Reshaping a Nanobody Against a Toxin-Antitoxin Repressor

A phenylalanine stood on a helix of the target, one turn from a glutamate on one side and an arginine on the other. These residues belonged to the site addressed by a nanobody designed against the cytotoxic translational repressor of a toxin-antitoxin stability system from Candidatus Desulfovibrio trichonymphae. All structures and binding outcomes described here were predicted by computation, and none came from an assay.

The target sequence was: MWTVKIHKKVKKTLKAPPVPVQKAVELLTFELRAGGPVAGTWPNYGKLGDNKHHCHLKKGKPAYVAVWLEVKKETQTIEVTYVGTHGKAPY

The starting nanobody sequence was: QVQLVESGGGLVQAGGSLRLACIASGRTDLIFAVAWFRQAPGKEREFVAAITVLTERTYYGESVKGRFTISRDNAKNTVYLQMNRLKPEDTAVYFCAAVLSYSLGLRNERVYAFWGQGTQVTVSS

Structure prediction before any mutation:
């Protein structure tokens, strides 16, 4: 089982997206806790290098994405660093 | 295993406020969501509110929406229920409950595997 943290900056804005996106974040974070940082069943899932991962949170427009880091392999810790529209994503 | 202890119940006059606390111990790292339910004598247990631990998404029963607020203190493994503008109809035993696995049915009492002993809230006119 993995430790999942949500960066405080992200936590402050988790209620701004539409409800379906909020529910997607909820499901994604639970799945990351259970199975680790690889979320291959999620739309457009990919690695961004340097232990960085992303996926889309819903199909269609506007595109919402999540970005997370595998913080340390030995501690099995993931930090969600971005939830928001694709245009502002840090990649 | 998770243990839940409620506190903050008591007697209050109609229009008043009360704050309940649900303190979790044991495998609290596994908790997905915490909820409050209530049961008045002779009535079915009723969903009051729920909160998810990681994303803090909240859910409310229709009879309490706008008057009650559920919140969580990350550092203390504690979930609060702030009850404002209390009515005699809010009189009940209030139970804290927890579930450790992802669930879509957080309003359904059958989802919750772990329960506190309950705390009495009495609202007088």

Residues were numbered sequentially along each chain, without an antibody numbering scheme. Every mutation was made in the binder, and each variant was compared with the parent sequence, meaning the best design up to that point.

The first variant changed leucine 54 to histidine in CDR2, where the leucine lay against target Thr29. This yielded a binder predicted to grip the target less firmly than the parent sequence. No reliable bound arrangement emerged, so the cause was uncertain, although a polar ring may have been a poor substitute for an aliphatic side chain.

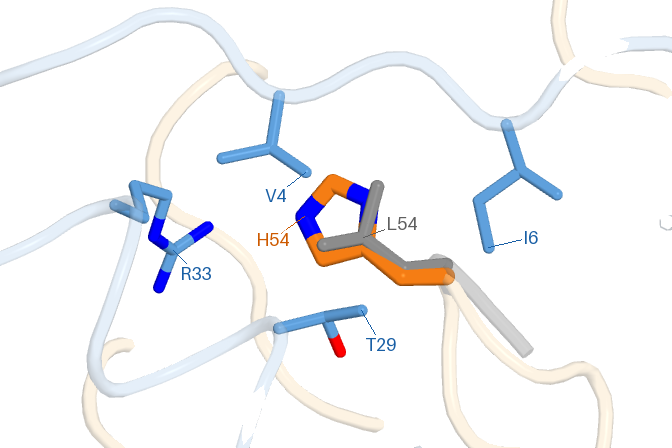
Leucine 54 to histidine is overlaid on the parent's pose near target Val4, Ile6, Thr29 and Arg33, with the old side chain gray, the new one orange and target residues blue. Here and below, any dashes link polar atoms that lie close in one sampled model; the text follows the consensus of the predictions, so the two can differ.

The next mutation was tyrosine 102 to isoleucine, replacing a CDR3 ring that rested on target Glu26, Leu27 and Phe30. The computed verdict was destabilizing for binding. The variant could not be placed with confidence, but a short, branched side chain plausibly failed to cover the helix as the ring had.

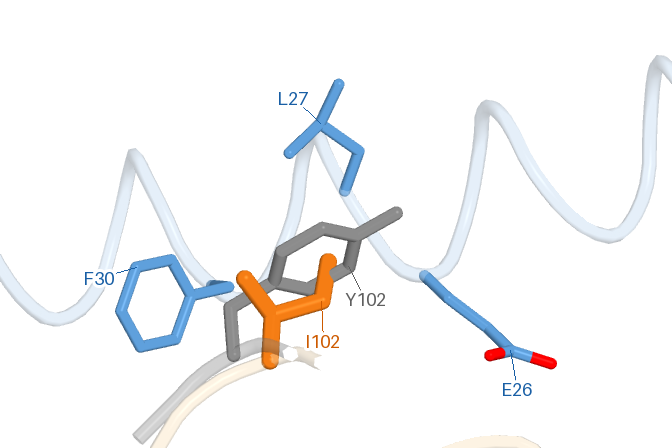
Tyrosine 102 to isoleucine is shown with target Glu26, Leu27 and Phe30.

Another change was made beside target Thr29: leucine 54 to isoleucine. The predicted outcome was a large improvement, and this variant became the parent sequence. Ile54 kept the Thr29 contact and also reached target Val4, Ile6 and Arg33. Binder Thr55 gained a hydrogen bond to target Glu26, while binder Arg57 drew away from target Lys23. Since leucine and isoleucine are isomers, the gain probably came from shape, with branching nearer the backbone suiting the surface between strand and helix.

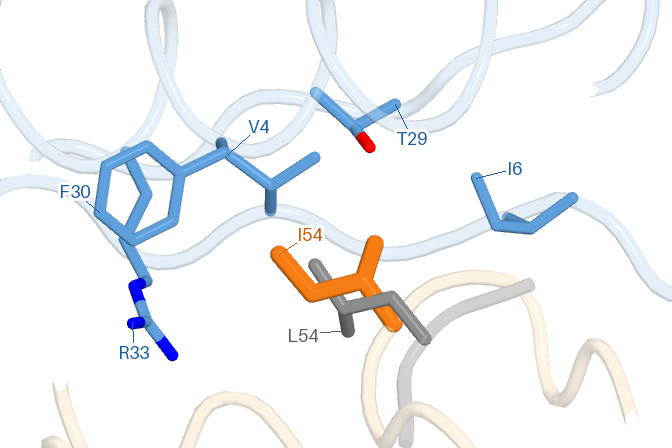
Leucine 54 to isoleucine is shown with target Val4, Ile6, Thr29, Phe30 and Arg33.

In CDR1, phenylalanine 32 to histidine altered a residue that now leaned on target Glu26 and Phe30. According to the model, this probably lowered affinity by a wide margin. His32 lost both contacts and only grazed target Arg33, suggesting that a smaller, more polar ring could not stand in for phenylalanine.

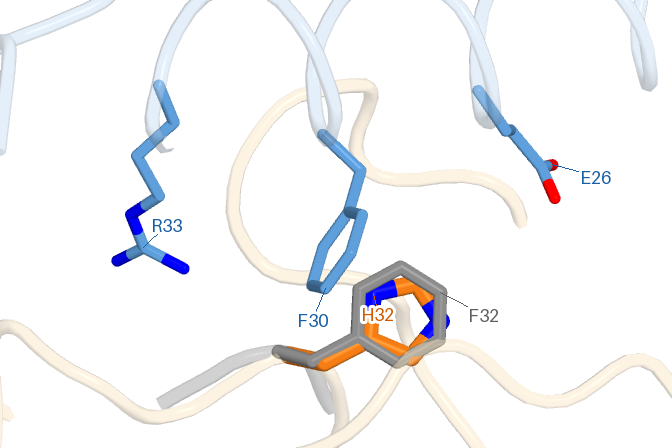
Phenylalanine 32 to histidine is shown with target Glu26, Phe30 and Arg33.

Valine 111 to isoleucine enlarged a CDR3 residue that had no lasting contact with the target. The variant's predicted affinity stayed about level with that of the parent sequence, which was retained. Ile111 also remained clear of the target, so the added carbon presumably had nothing to engage.

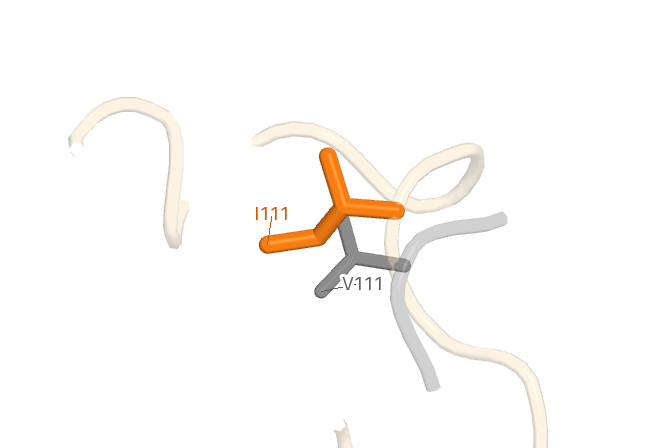
Valine 111 to isoleucine is shown with no target residue near enough to draw.

One variant combined leucine 30 to alanine, threonine 55 to valine and tyrosine 102 to leucine. Leu30 had touched target Met1 and bonded through its backbone to Arg33. Thr55 had touched target Leu14 and hydrogen-bonded to Glu26, and Tyr102 had covered the helix. The resulting binder was predicted to hold the target far less firmly, and it had no dependable pose. Nonpolar bulk, a hydroxyl and an aromatic ring had been removed together, so their separate costs were unknown.

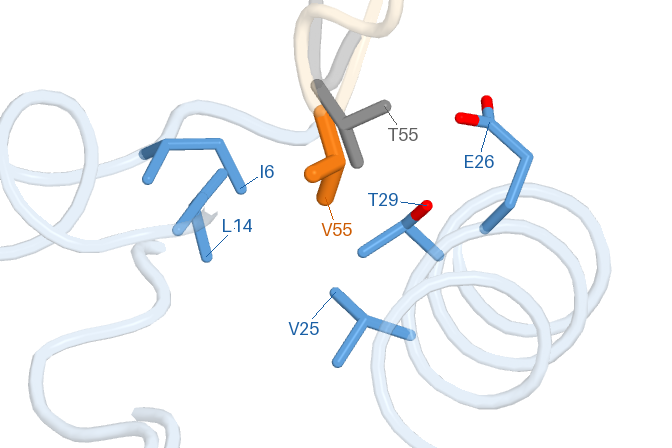
Threonine 55 to valine is overlaid on the parent's pose near target Ile6, Leu14, Val25, Glu26 and Thr29.

Arginine 57 to histidine was then combined with serine 101 to asparagine and tyrosine 102 to histidine. Arg57 had skimmed target Val19, Gln22, Lys23 and Glu26, Ser101 had brushed target Phe30, and Tyr102 lay on the helix as before. The set was predicted to destabilize binding. His57 settled against target Lys15, Gln22 and Glu26, and both it and binder Tyr59 hydrogen-bonded to that glutamate. However, binder Phe32, Thr52 and His102 all lost contact with it, while Asn101 added nothing new. The losses may have outweighed the gains, though no single mutation could be blamed.

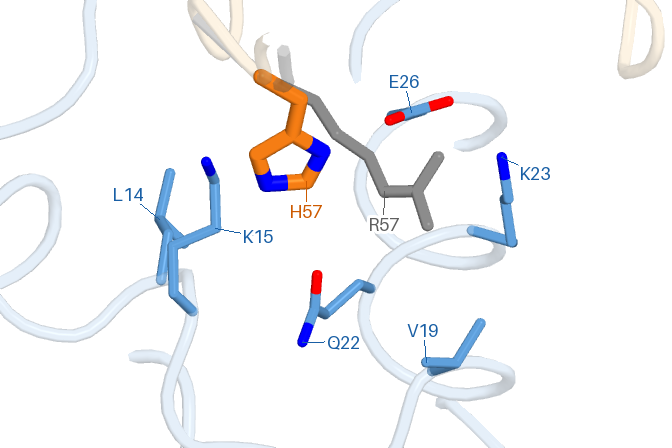
Arginine 57 to histidine is shown with target residues including Lys15, Gln22, Lys23 and Glu26.

A single change, leucine 30 to aspartate, replaced the residue that met target Met1 and made a backbone hydrogen bond to Arg33. The modelled outcome was a steep decline. Asp30 made only glancing contact with either partner. Although a carboxylate near an arginine might seem attractive, no salt bridge formed, and the nonpolar contact with methionine had probably helped hold the loop in place.

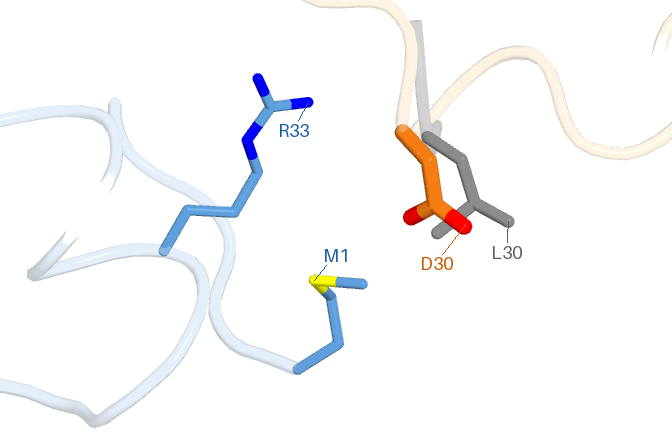
Leucine 30 to aspartate is shown with target Met1 and Arg33.

Tyrosine 102 to leucine was next made alone, at the position spanning target Glu26, Leu27 and Phe30. In the model, it probably reduced affinity greatly. Leu102 still reached Leu27 and Phe30, but neither it nor binder Phe32 rested on Glu26 any longer. Hydrophobicity alone appeared insufficient where a broad, flat ring had been.

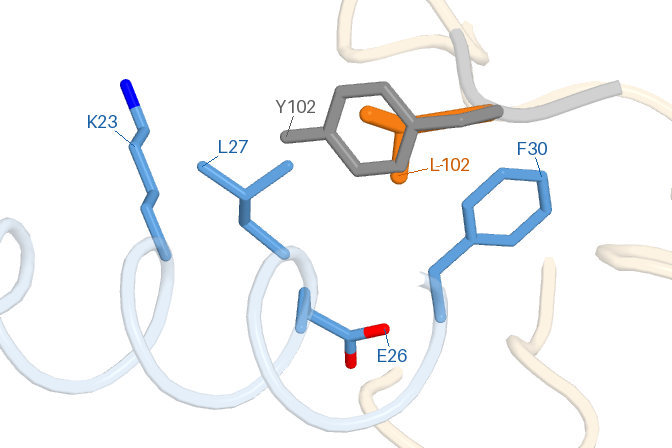
Tyrosine 102 to leucine is shown with target Lys23, Glu26, Leu27 and Phe30.

The following variant carried glutamate 56 to aspartate, arginine 57 to leucine and leucine 104 to threonine. Glu56 had formed a salt bridge with target Lys11, Arg57 had only skirted the surface, and Leu104 had no persistent target contact. Predicted affinity rose above that of the parent sequence, and all three mutations were carried forward.

Asp56 kept the salt bridge and nestled against Lys11, Leu57 lay on target Leu14, Lys15 and Glu26, and Thr104 grazed target Lys23. The backbone of binder Thr58 gained a hydrogen bond to target Lys15, as did binder Tyr59 to target Glu26. In exchange, binder Phe32 lost its contact with Glu26, Thr55 its hydrogen bond to it, and Ile54 its contact with target Ile6. Closer seating of CDR2, with less positive charge near the lysines, was a plausible explanation, but the mutations were not tested separately.

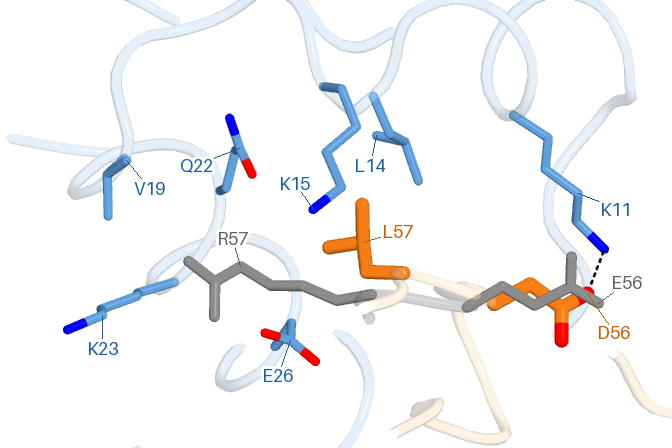
Arginine 57 to leucine and glutamate 56 to aspartate are shown with target residues including Lys11, Leu14, Lys15 and Glu26.

Leucine 100 to valine shortened a CDR3 residue at the fringe of target Phe30. This gave a binder expected to grip less firmly than the parent sequence. Val100 brushed Phe30 just as lightly, so the contacts did not explain the decline.

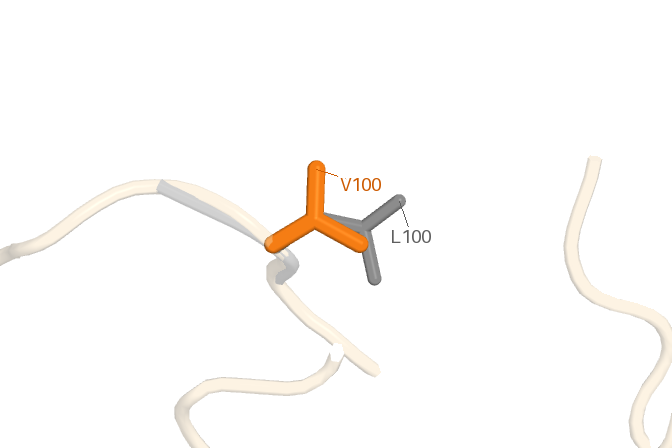
Leucine 100 to valine is shown with no target residue close enough to appear.

Aspartate 29 to serine removed a charge that hovered near target Met1 and Arg33. The computed verdict was roughly neutral for binding, and the aspartate was kept. Ser29 hydrogen-bonded to Arg33 through its backbone, an interaction that needed no particular side chain and might explain the tolerance.

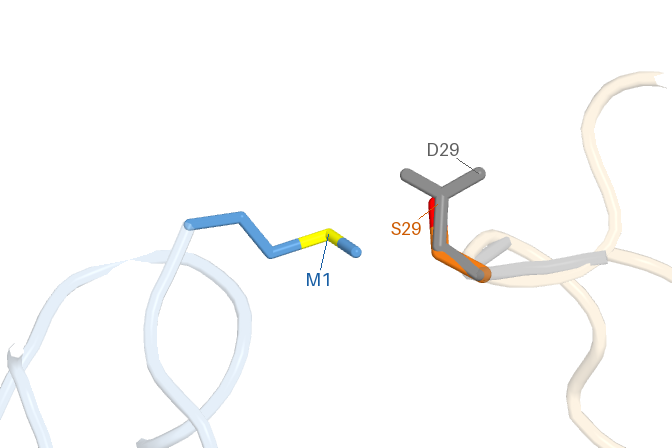
Aspartate 29 to serine is shown with target Met1.

The next change was aspartate 56 to proline, at the residue paired with target Lys11. The predicted outcome was a severe decline. Pro56 made no sustained target contact, and a new contact between binder Thr55 and target Val25 did not compensate. Loss of the salt bridge was the likely cause, although proline may also have distorted the loop.

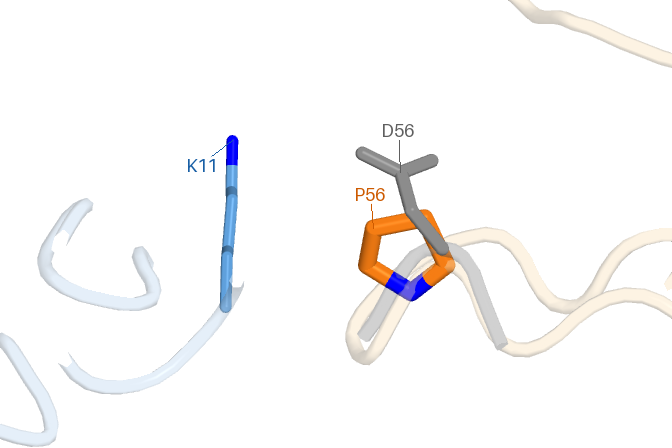
Aspartate 56 to proline is shown with target Lys11.

Leucine 30 to isoleucine, isoleucine 31 to phenylalanine and tyrosine 102 to leucine were introduced together. Leu30 touched target Met1, and the backbones of residues 30 and 31 bonded to target Arg33. Tyr102, still on the helix, now also hydrogen-bonded to the backbone of target Lys23. By the model's estimate, the combination probably lowered affinity sharply. The CDR1 contacts survived, but Leu102 retained only target Leu27. Binder Tyr59 released target Glu26, while Phe32 and Thr55 re-engaged it and Thr55 reached target Ile6. Given its earlier showing alone, Leu102 was the leading suspect, though the other mutations could not be cleared.

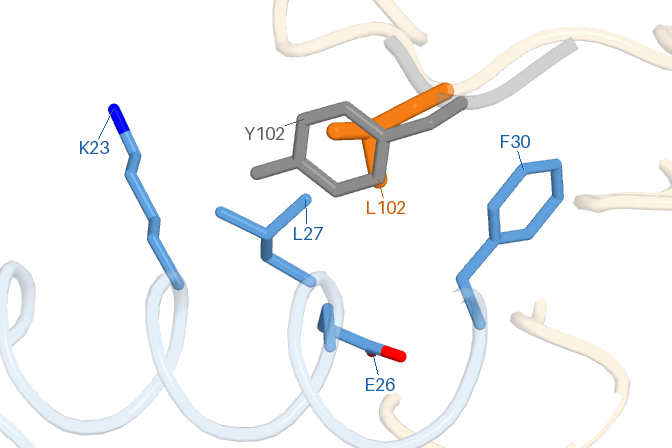
Tyrosine 102 to leucine, from the combined variant, is shown with target Lys23, Glu26, Leu27 and Phe30.

Isoleucine 54 to threonine altered the residue lying on target Val4, Thr29 and Arg33. The variant's predicted affinity sank far below that of the parent sequence. Thr54 touched target Val4, Ile6 and Thr29 but left Arg33, which also lost its hydrogen bond to the backbone of binder Leu30. Binder Thr58 gained a hydrogen bond to target Lys15. Threonine branches as isoleucine does, so the position apparently required nonpolar bulk as well as shape.

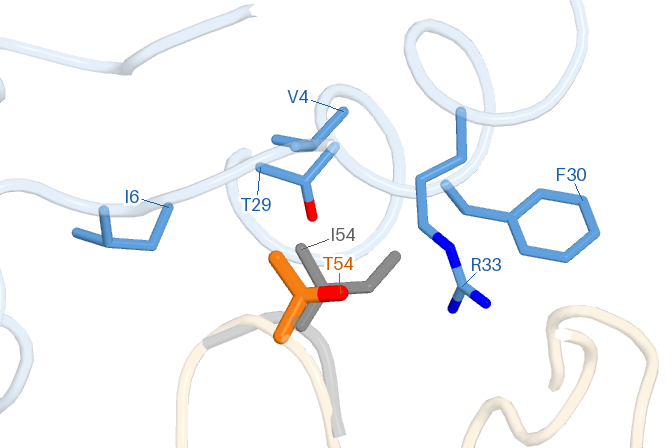
Isoleucine 54 to threonine is shown with target Val4, Ile6, Thr29, Phe30 and Arg33.

Another variant joined aspartate 29 to threonine, phenylalanine 32 to leucine and leucine 57 to valine. Asp29 lay loosely beside target Met1 and Arg33, Phe32 met target Phe30, and Leu57 covered target Leu14, Lys15 and Glu26. This binder was predicted to grip far less firmly, and its position on the target was unresolved. Shrinking the side chains at 32 and 57 may have loosened both loops, but responsibility could not be divided among the mutations.

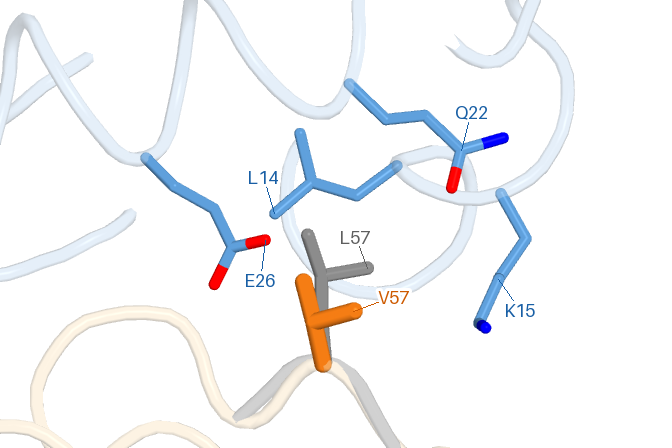
Leucine 57 to valine is overlaid on the parent's pose near target Leu14, Lys15, Gln22 and Glu26.

Tyrosine 59 to glutamate replaced a hydrogen-bond partner of target Glu26. The mutation was predicted to be about neutral for binding and was not adopted. Glu59 formed a salt bridge with target Lys23 instead, apparently trading one polar interaction for another of similar worth.

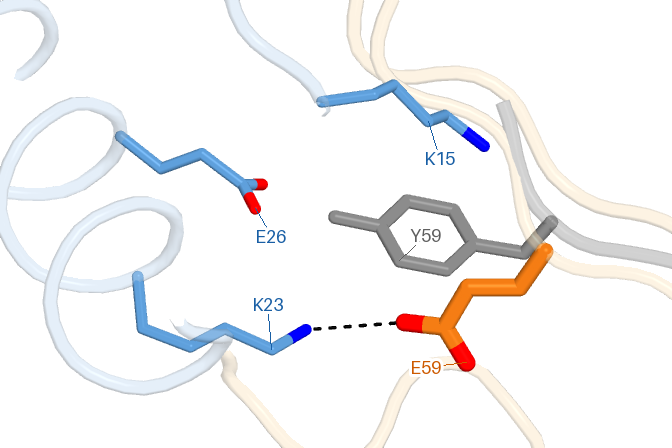
Tyrosine 59 to glutamate is shown with target Lys15, Lys23 and Glu26.

A further change, tyrosine 102 to phenylalanine, removed the hydroxyl from the residue that bonded to the backbone of target Lys23 and covered Glu26, Leu27 and Phe30. The computed outcome was an improvement, and the variant became the parent sequence. Phe102 gave up that hydrogen bond but preserved the packing, and binder Thr55 regained its hydrogen bond to target Glu26. The ring therefore seemed to be what mattered, and it may have settled more comfortably without a polar tip.

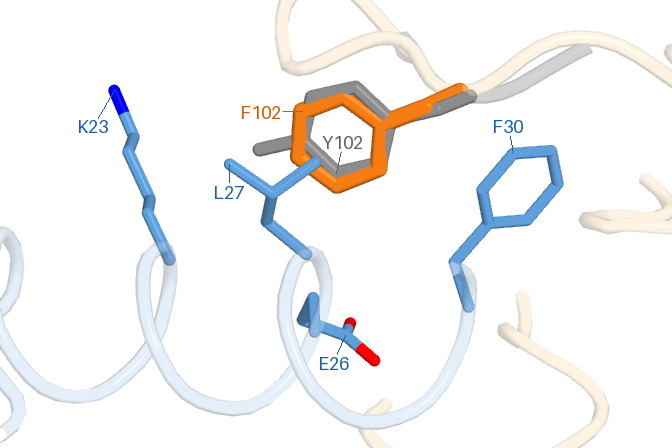
Tyrosine 102 to phenylalanine is shown with target Lys23, Glu26, Leu27 and Phe30.

Leucine 57 to aspartate placed a charge on the residue touching target Leu14, Lys15 and Glu26. According to the model, it probably weakened binding greatly. Asp57 formed a salt bridge with Lys15, but left Leu14 and sat close to the like-charged Glu26. Binder Thr58 and Tyr59 lost their hydrogen bonds to the target, and Ile54 slipped off target Phe30. Repulsion and lost packing likely cost more than the ion pair supplied.

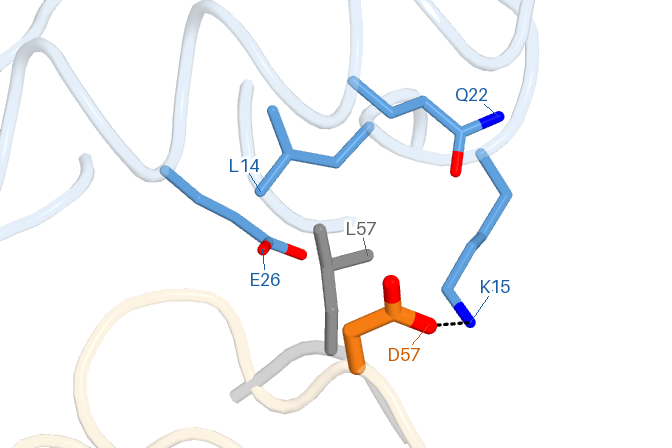
Leucine 57 to aspartate is shown with target Leu14, Lys15, Gln22 and Glu26.

The best design thus carried leucine 54 to isoleucine, glutamate 56 to aspartate, arginine 57 to leucine, tyrosine 102 to phenylalanine and leucine 104 to threonine. It was predicted to bind far better than the starting nanobody, through a confidently modelled interface.

Its sequence was: QVQLVESGGGLVQAGGSLRLACIASGRTDLIFAVAWFRQAPGKEREFVAAITVITDLTYYGESVKGRFTISRDNAKNTVYLQMNRLKPEDTAVYFCAAVLSFSTGLRNERVYAFWGQGTQVTVSS

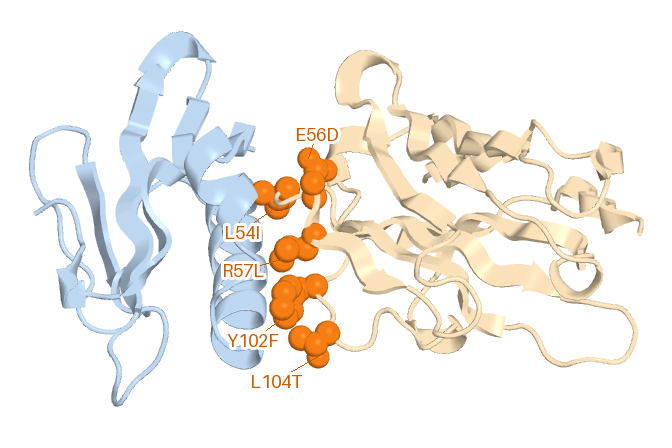
The final complex is shown with the target pale blue, the binder pale orange and the side chains that differ from the start as orange spheres.

Overall, the predictions favored nonpolar side chains of particular shapes, bordered by well-placed polar groups. Phenylalanines at binder positions 32 and 102 suited the helix around target Phe30, and isoleucine at 54 suited the surface formed by target Val4, Thr29, Phe30 and Arg33. Leucine fitted at 30, against target Met1, and at 57, against target Leu14 and Lys15. An acidic residue at 56 paired with target Lys11. Binder Thr52, Thr55 and Tyr59 supplied hydrogen bonds to target Glu26, while the CDR1 backbone held target Arg33.

Binder positions 29, 59 and 111 tolerated the single substitutions tried. The predictions argued against aliphatic residues at 102, histidine at 32, polar residues at 54, proline at 56 and valine at 100. They also disfavored aspartate at 30 or 57, where a nearby positive charge on the target did not make up for the loss of a well-packed leucine.